# Swapping side chains on a minibinder for bacterial adenylate kinase

The target is bacterial adenylate kinase.

Target sequence: MPDKDLFVVFTGAPGCGKGTQARILCEKAGICHLSTGEMLRAEIKRETPLGKELKMALDDGGFASDELIIRMVEERIGKEDCRHGFLLDGFPRTLNQAEILEGMLAEKRQKLDAVIEIQVPDEIIMERILGRYACMKCGRGYHDKFLKPKIYGVCDECGGTEFSRRHDDNRTTVHNRLVNFRALTYPTIPFFEKKGLLRCVDGTGTIEAVAGKIERVLGLTE

Starting binder: QLGKYISLKTAKKLKKKQEKKIRKEYKKSDKPLSDKKKVKLLQEFYKQAEAKASKGKKGSFKGGEKPIDLSSFLEKEISEFSKLFNELDKEKQQ

The two are predicted to dock like this:
């Protein structure tokens, strides 16, 4: 199955489908899905020395320093299950983080194969987030336009009849997240582009179509 | 590994300066600021903070003053400025 090692980063605006696509690629390619939010919570839960440092930083209402985050990532990628590749999801989020990641990989004589920017127009992101809802019983996701239950008002998966929308799935909150992404995270794009690592993928269409586009830019088809 | 840091004193000064700048921009118009204008203001803040940051030198801050991680500072303050944009937008919309 794995013919070649694969080391990638996924980036993109909130609502671009980054997490879904990351899971699909990691399962198909047999590589580690490194979600920094999940890794951080796992370190804290295990109460490792690093987890205790991370918890202290977050308990002050702050964020983990770049030094702590890169230590976490460095420890994780050094594990045996990541030797054939990984996908970083949620890191880097700032230009400084991108520079630190590059430096850490260079020290290990390691390189990224690509940085995938999943591009979705703001109006489509707005439509995706404002129209989504979920079954309250099992969590199965639906959408007012793109994915409805087969039987009106009845969850396809569990038969539940109560549905909800997230409180934060509103126009103001989504606009704020898009503004923040453009100000804070988007500067990492030209950084990776100058290094020849950037691959842009149109994130519109079905989940399967987008996954196929990602595989094509990574050279994994055929 | 080298990180970028900013002193607490400088961080407070930059935060206050940017808040004043945002409020000034709202006084110039009867309407909410466009997303494009908001991004520009935040990117200017980003550049100002980067210009004041010191690379990988925890010992470069005088008097044992606590260094603040640049990325953490930017993430926190940009989020706070977004909340300020929302408050000021509301005031313009009546």
């Amino acid at each position: 199955m794995p013919d070649k090692d694969l080391f990638v980063v996924f980036t993109g605006a909130p609502g671009c489908g980054k997490g879904t696509q990351a899971r699909i690629l990691c399962e198909k390619a047999g590589i580690c899905h490194l979600s920094t939010g999940e890794m951080l919570r796992a370190e804290i839960k295990r109460e490792t020395p690093l987890g205790k440092e991370l918890k202290m930083a977050l308990d002050d209402g702050g964020f983990a320093s770049d030094e702590l985050i890169i230590r976490m990532v460095e420890e994780r990628i050094g594990k045996e299950d990541c030797r054939h590749g990984f996908l970083l999801d949620g890191f880097p989020r700032t230009l400084n983080q991108a520079e630190i990641l590059e430096g850490m990989l260079a020290e290990k004589r390691q390189k990224l194969d690509a940085v995938i920017e999943i591009q979705v127009p703001d109006e489509i992101i707005m439509e995706r987030i404002l129209g989504r809802y979920a079954c309250m019983k099992c969590g199965r996701g639906y959408h007012d336009k793109f994915l409805k239950p087969k039987i009106y008002g009845v969850c396809d998966e569990c038969g539940g009849t109560e549905f909800s929308r997230r409180h934060d799935d509103n126009r103001t909150t989504v606009h704020n997240r898009l503004v923040n992404f453009r100000a804070l995270t988007y500067p990492t794009i030209p950084f990776f582009e100058k290094k020849g690592l950037l691959r842009c993928v149109d994130g519109t269409g079905t989940i399967e179509a987008v996954a196929g586009k990602i595989e094509r830019v990574l050279g994994l088809t055929e | 590994q080298l990180g970028k840091y900013i002193s607490l004193k400088t961080a407070k000064k930059l935060k206050k300066k940017q808040e004043k700048k945002i409020r000034k921009e709202y006084k110039k118009s009867d309407k909410p600021l466009s997303d494009k204008k908001k991004v520009k203001l935040l990117q200017e803040f980003y550049k100002q903070a980067e210009a004041k940051a010191s690379k990988g030198k925890k010992g470069s801050f005088k008097g044992g003053e606590k260094p603040i991680d640049l990325s953490s500072f930017l993430e926190k303050e940009i989020s706070e400025f977004s909340k300020l944009f929302n408050e000021l937008d509301k005031e313009k919309q009546q």

Every structure and outcome here is a model's prediction, plausible but untested by experiment.

## Trial 1: Position 71

The starting binder is our first template, the design a trial builds on and is compared with. We swap S to D at position 71, where the helix serine hydrogen-bonds to target D66 and T94.

The predicted effect on binding is strongly detrimental. The model cannot place the variant reliably, probably because aspartate brings extra bulk and a negative charge next to D66.

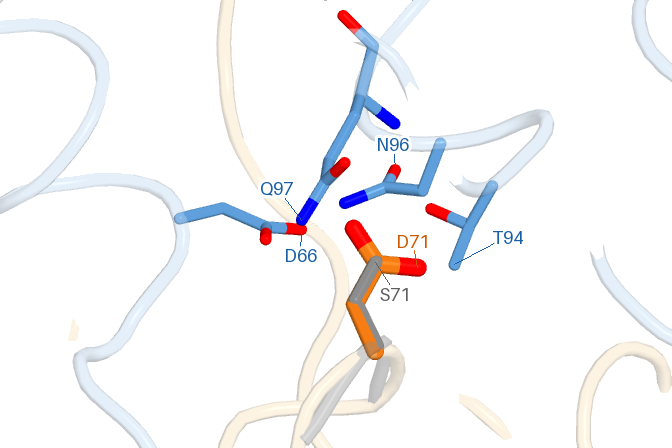
S to D at position 71, overlaid on the template's pose near D66 and T94, with the old side chain gray, the new one orange and target residues blue. Only one of the repeated predictions is pictured each time, with dashes for its possible hydrogen bonds; a bond that most other predictions lack is treated as absent in the text.

## Trial 2: Position 78

Next is I to F at position 78, on the same helix. The isoleucine rests against target N180 and L184.

Predicted binding goes up, and this becomes the template. F78 keeps both neighbors and reaches target A183, suggesting that the ring covers this largely nonpolar patch better. Binder S72 and L74 also gain contacts, with target F63 and L184 respectively, while binder Q43 loses its hydrogen bond to the backbone of target R182.

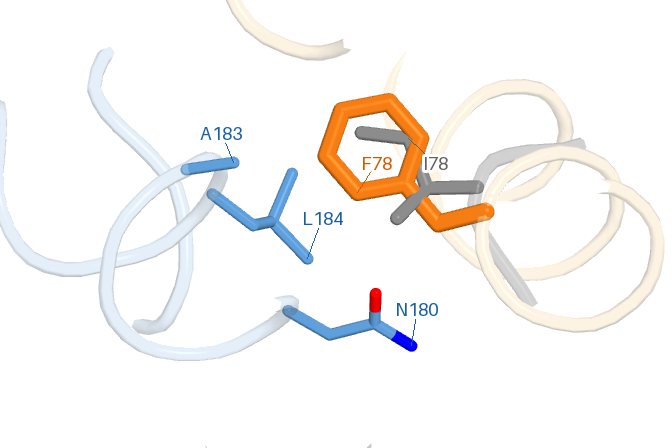
I to F at position 78, beside target N180, A183 and L184.

## Trial 3: Positions 1, 2 and 78

We combine Q to I at position 1, L to R at position 2 and F to L at position 78. The two loop residues graze target I100, with Q1 also near E107, while F78 spans N180, A183 and L184.

In silico, this looks like a downgrade, so the template stays. The loop remains peripheral, and L78 holds only L184, though binder Q43 regains its hydrogen bond. Losing the ring is a plausible cause, but this trial cannot separate the swaps.

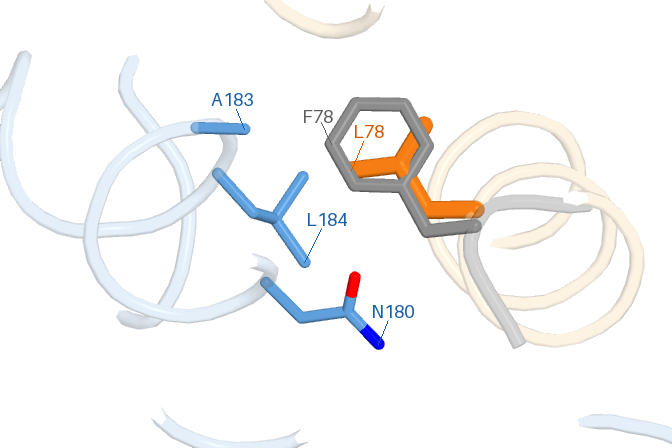
F to L at position 78, with target N180, A183 and L184.

## Trial 4: Position 86

We try N to E at position 86, a helix residue that hydrogen-bonds to target N176.

The computed effect on binding is neutral, and we keep N86. Glutamate preserves the bond and adds contact with target T172. Either polar side chain seems able to do this job.

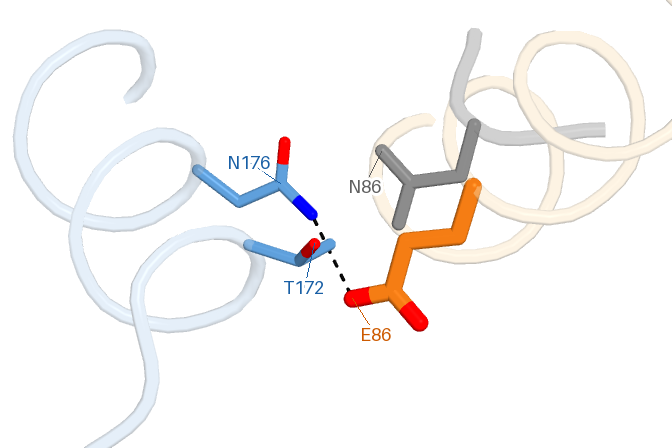
N to E at position 86, near target T172 and N176.

## Trial 5: Position 78

Here F to L at position 78 comes alone, replacing the ring that lies across target N180, A183 and L184.

Modelled binding falls far below the template's. Leucine again reaches only L184, so coverage of the patch appears to matter beyond simply being hydrophobic. The contacts don't explain why the drop is steeper than in trial 3.

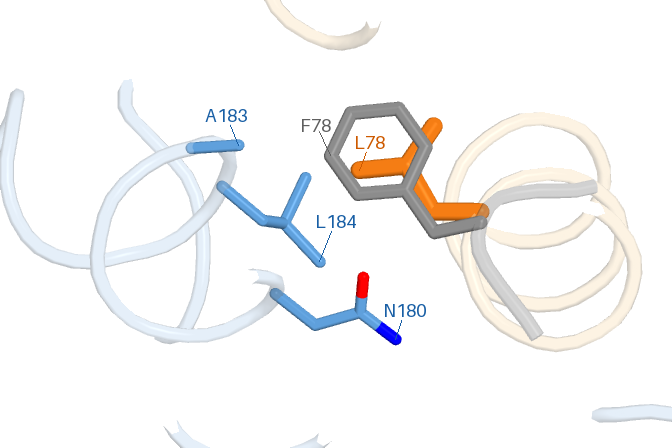
F to L at position 78, facing target N180, A183 and L184.

## Trial 6: Positions 2, 71 and 78

This trial joins L to R at position 2, S to E at position 71 and F to L at position 78. L2 skims target I100, S71 bonds to D66 and T94, and F78 covers the patch around A183.

The prediction is a major downgrade, with no dependable bound arrangement. Leucine at 78 is costly by itself, and another acid beside target D66 may add to the damage.

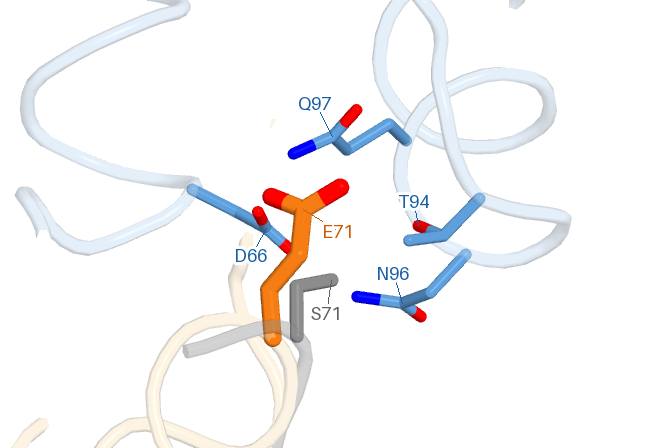
S to E at position 71, overlaid on the template's pose near target D66 and T94.

## Trial 7: Position 42

We swap L to V at position 42, on the binder's other contacting helix. The leucine leans on target A183.

The expected effect on binding is severely detrimental, and the model finds no convincing complex. Valine is shorter and less comfortable in helices, so it may fall short of A183 or unsettle the binder itself.

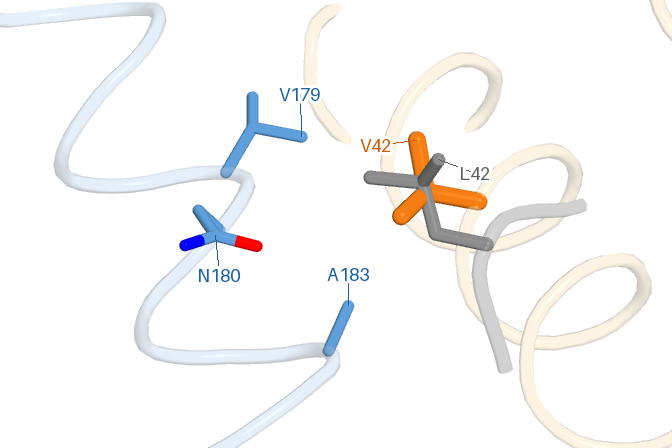
L to V at position 42, near target V179, N180 and A183.

## Trial 8: Positions 46, 69 and 75

The swaps are Y to Q at position 46, D to A at position 69 and E to M at position 75. Y46 bonds to the target's L95 backbone and touches L184. D69 meets S65 and bonds to the D66 backbone. E75 touches F63 and L184 and forms a salt bridge with R93.

Predicted binding drops sharply, leaving the binder's placement uncertain. Three polar attachments change at once, and none can be singled out.

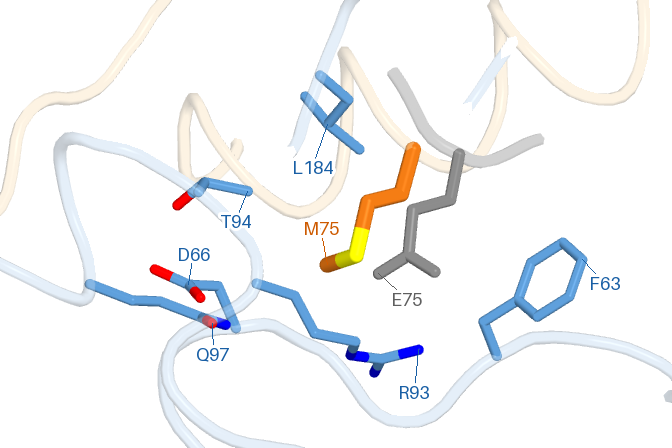
E to M at position 75, among target F63, R93 and L184.

## Trial 9: Positions 4, 59 and 75

We make K to F at position 4, G to S at position 59 and E to M at position 75. K4, on a strand, touches target N96, while the loop residue G59 has no lasting target contact. E75 pairs with R93 and touches F63 and L184.

The model sees an upgrade, and all three swaps enter the template. F4 spreads over target N96, E99 and I100, and binder Y46 gains a hydrogen bond to N96. M75 lies against F63 and R93, while S59 still makes no steady contact. Added nonpolar contact may explain the gain, though no swap is isolated. The salt bridge, at least, seems dispensable here.

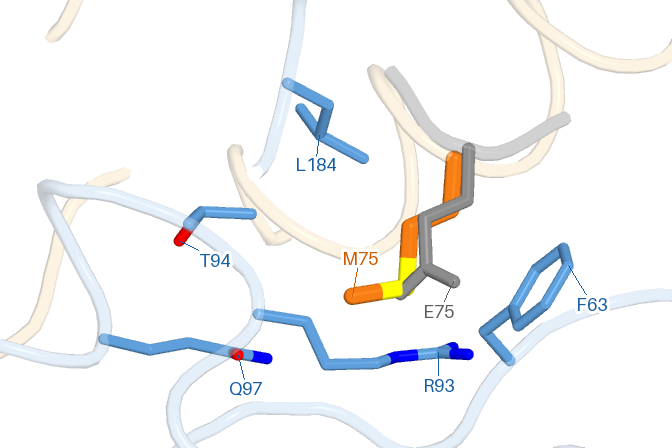
E to M at position 75, beside target F63 and R93.

## Trial 10: Position 69

Next comes D to S at position 69. This strand aspartate contacts target S65 and D66 and bonds to the D66 backbone, despite the nearby like charge.

The predicted effect on binding is detrimental, so D69 stays. Serine removes the charge conflict and keeps the bond, and binder S71 settles closer to target T94. However, S69 no longer nestles against D66, and that fit may matter more than the repulsion.

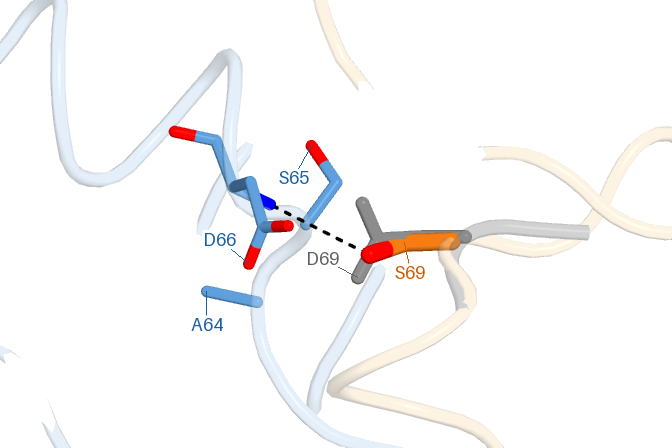
D to S at position 69, alongside target A64, S65 and D66.

## Trial 11: Positions 50, 71 and 75

We combine E to L at position 50, S to L at position 71 and M to S at position 75. E50 brushes target L95 and N96, S71 bonds to D66 and T94 and touches Q97, and M75 meets F63 and R93.

Computed binding is far down, and no trustworthy pose emerges. Leucine cannot make the serine's side-chain hydrogen bonds, and serine lacks methionine's reach. Either could contribute, as could the swap at 50.

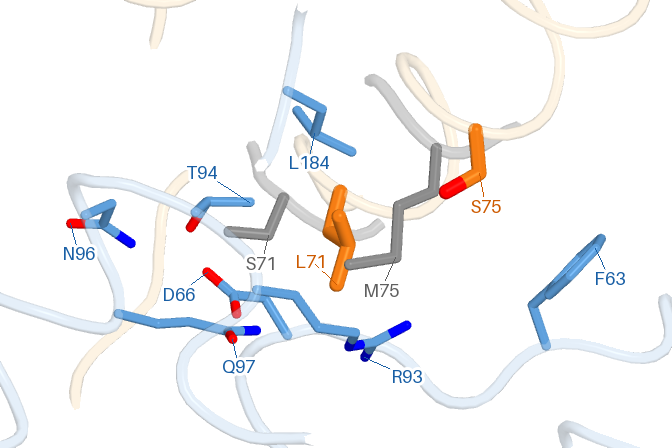
S to L at position 71 and M to S at position 75, near target F63, D66, R93 and T94.

## Trial 12: Position 74

We try L to E at position 74, where the helix leucine sits against target L184.

In silico, this is a large downgrade, with the docking left unresolved. Pressing a charged group against a hydrophobic residue would probably cost it its water without offering a partner.

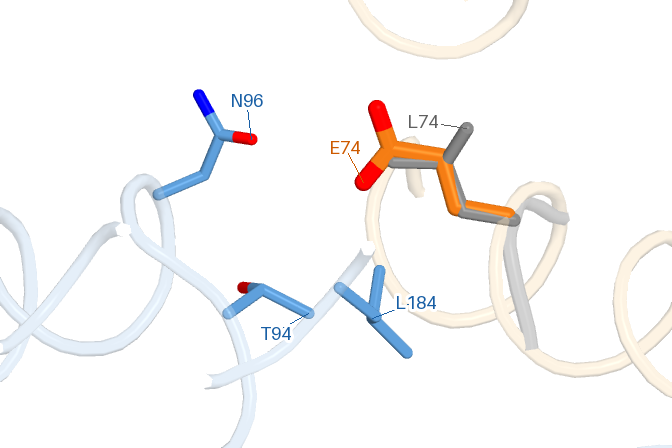
L to E at position 74, overlaid on the template's pose near target T94, N96 and L184.

## Trial 13: Position 39

The swap is V to W at position 39. This helix valine fits against target V179, R182 and A183.

The modelled effect on binding is strongly detrimental. Tryptophan retains V179 and R182 but loses A183, which suggests that it is too bulky to sit as snugly.

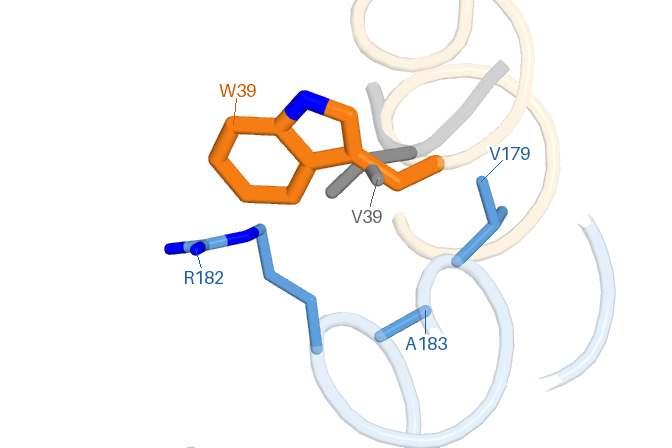
V to W at position 39, against target V179, R182 and A183.

## Trial 14: Position 76

We swap K to E at position 76, whose lysine lies along target F63.

Predicted binding goes down, and we keep K76. Glutamate only grazes the ring. Lysine's longer hydrocarbon stem probably covers it better, and its charge may better suit nearby target D60.

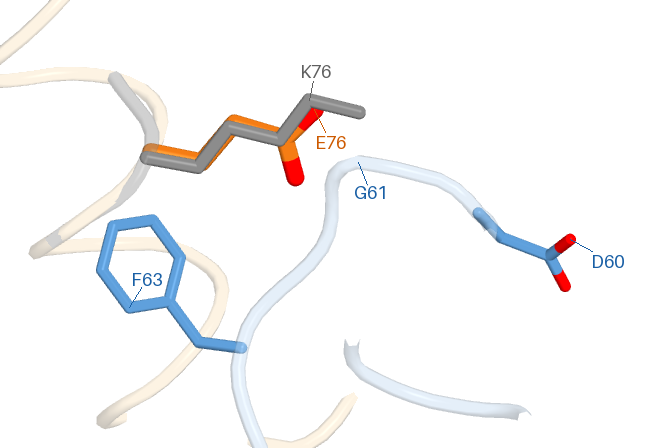
K to E at position 76, near target D60, G61 and F63.

## Trial 15: Positions 4, 75 and 78

This trial brings F to Y at position 4, M to E at position 75 and F to V at position 78. F4 covers target N96, E99 and I100, M75 meets F63 and R93, and F78 spans N180, A183 and L184.

The model points to a steep downgrade and cannot settle on a complex. Shrinking residue 78 is a reasonable suspect, since isoleucine and leucine both trail phenylalanine, but the other swaps may share the blame.

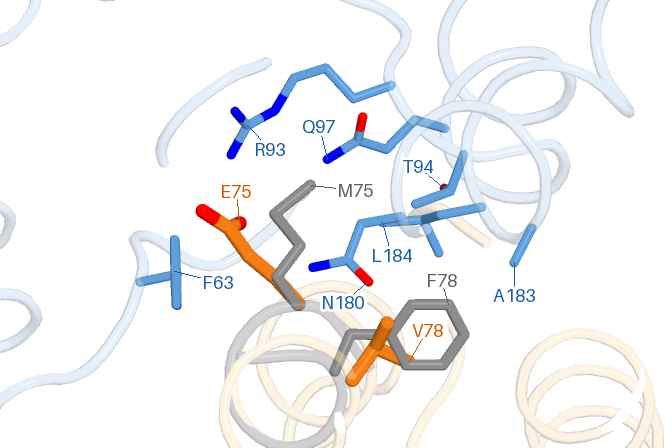
M to E at position 75 and F to V at position 78, overlaid on the template's pose near target F63, R93, A183 and L184.

## Trial 16: Position 38

We try K to L at position 38, a helix residue in faint contact with target V179.

The predicted effect on binding is favorable, and L38 joins the template. It touches target H175 and V179 only lightly, while binder D35 loses contact with V179. These contacts don't explain the gain.

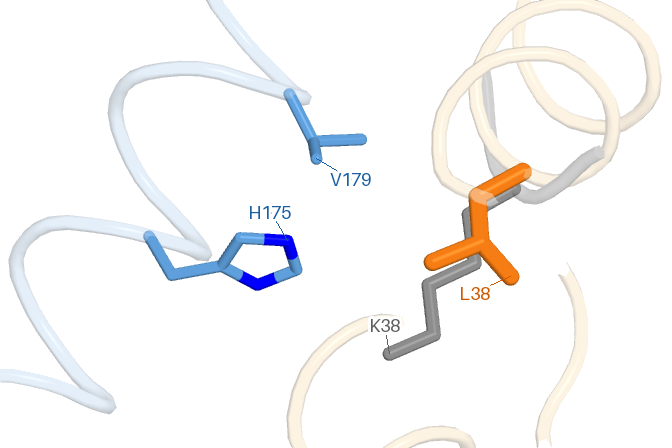
K to L at position 38, near target H175 and V179.

## Trial 17: Position 71

We swap S to M at position 71, where serine bonds to target D66 and T94 and touches Q97.

Expected binding is far below the template's, so S71 stays. Methionine contacts D66, T94 and L184 but makes neither hydrogen bond. Binder Y5 gains a bond to target E67, yet F4 leaves E99 and I100, Y46 loses its bond to L95, and D35 nears the like-charged target D122. The larger side chain appears to push the interface out of alignment.

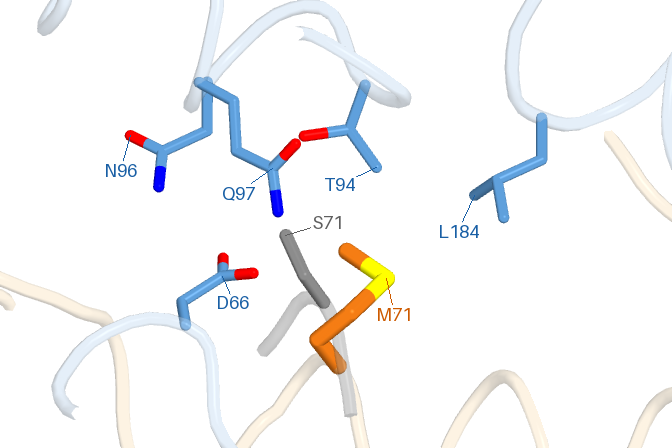
S to M at position 71, among target D66, T94, Q97 and L184.

## What this target wants

The best design comes from trial 16 and is predicted to bind far better than the start, with a confidently modelled interface. It carries F4, L38, S59, M75 and F78.

Final binder: QLGFYISLKTAKKLKKKQEKKIRKEYKKSDKPLSDKKLVKLLQEFYKQAEAKASKGKKSSFKGGEKPIDLSSFLMKEFSEFSKLFNELDKEKQQ

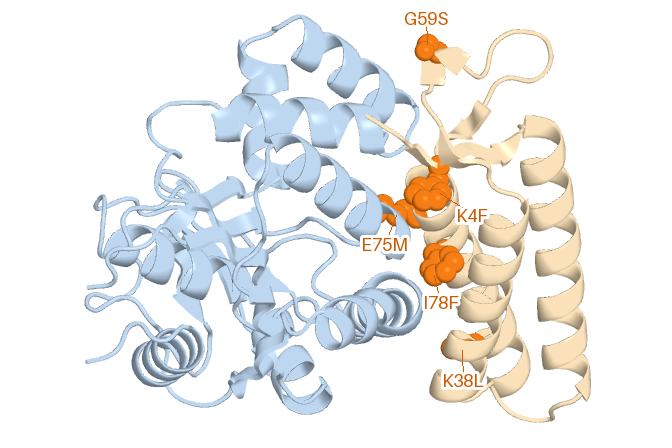
The final complex, with the target pale blue, the binder pale orange and side chains that differ from the start as orange spheres.

The predictions favor well-fitted hydrophobic side chains along the target helix from V179 to L184. On the binder, that means an aromatic ring at 78, leucines at 42 and 74, and a compact valine at 39. Shrinking 42 or 78, charging 74 and enlarging 39 to tryptophan all fare badly. Leucine is also preferred over lysine at 38.

Near target D66 and T94, the model favors a small hydrogen-bonding serine at binder position 71, since every acidic or bulkier replacement does far worse, alone or in combination. Aspartate beats serine at 69 despite its charge.

Long side chains, binder M75 and K76, appear to suit target F63, and glutamate at 76 is best avoided. Around target N96, binder F4 supplies a broad contact and Y46 supplies hydrogen bonds, although positions 4, 46 and 75 are never tested alone. Position 86 is more forgiving, with asparagine and glutamate predicted to serve about equally.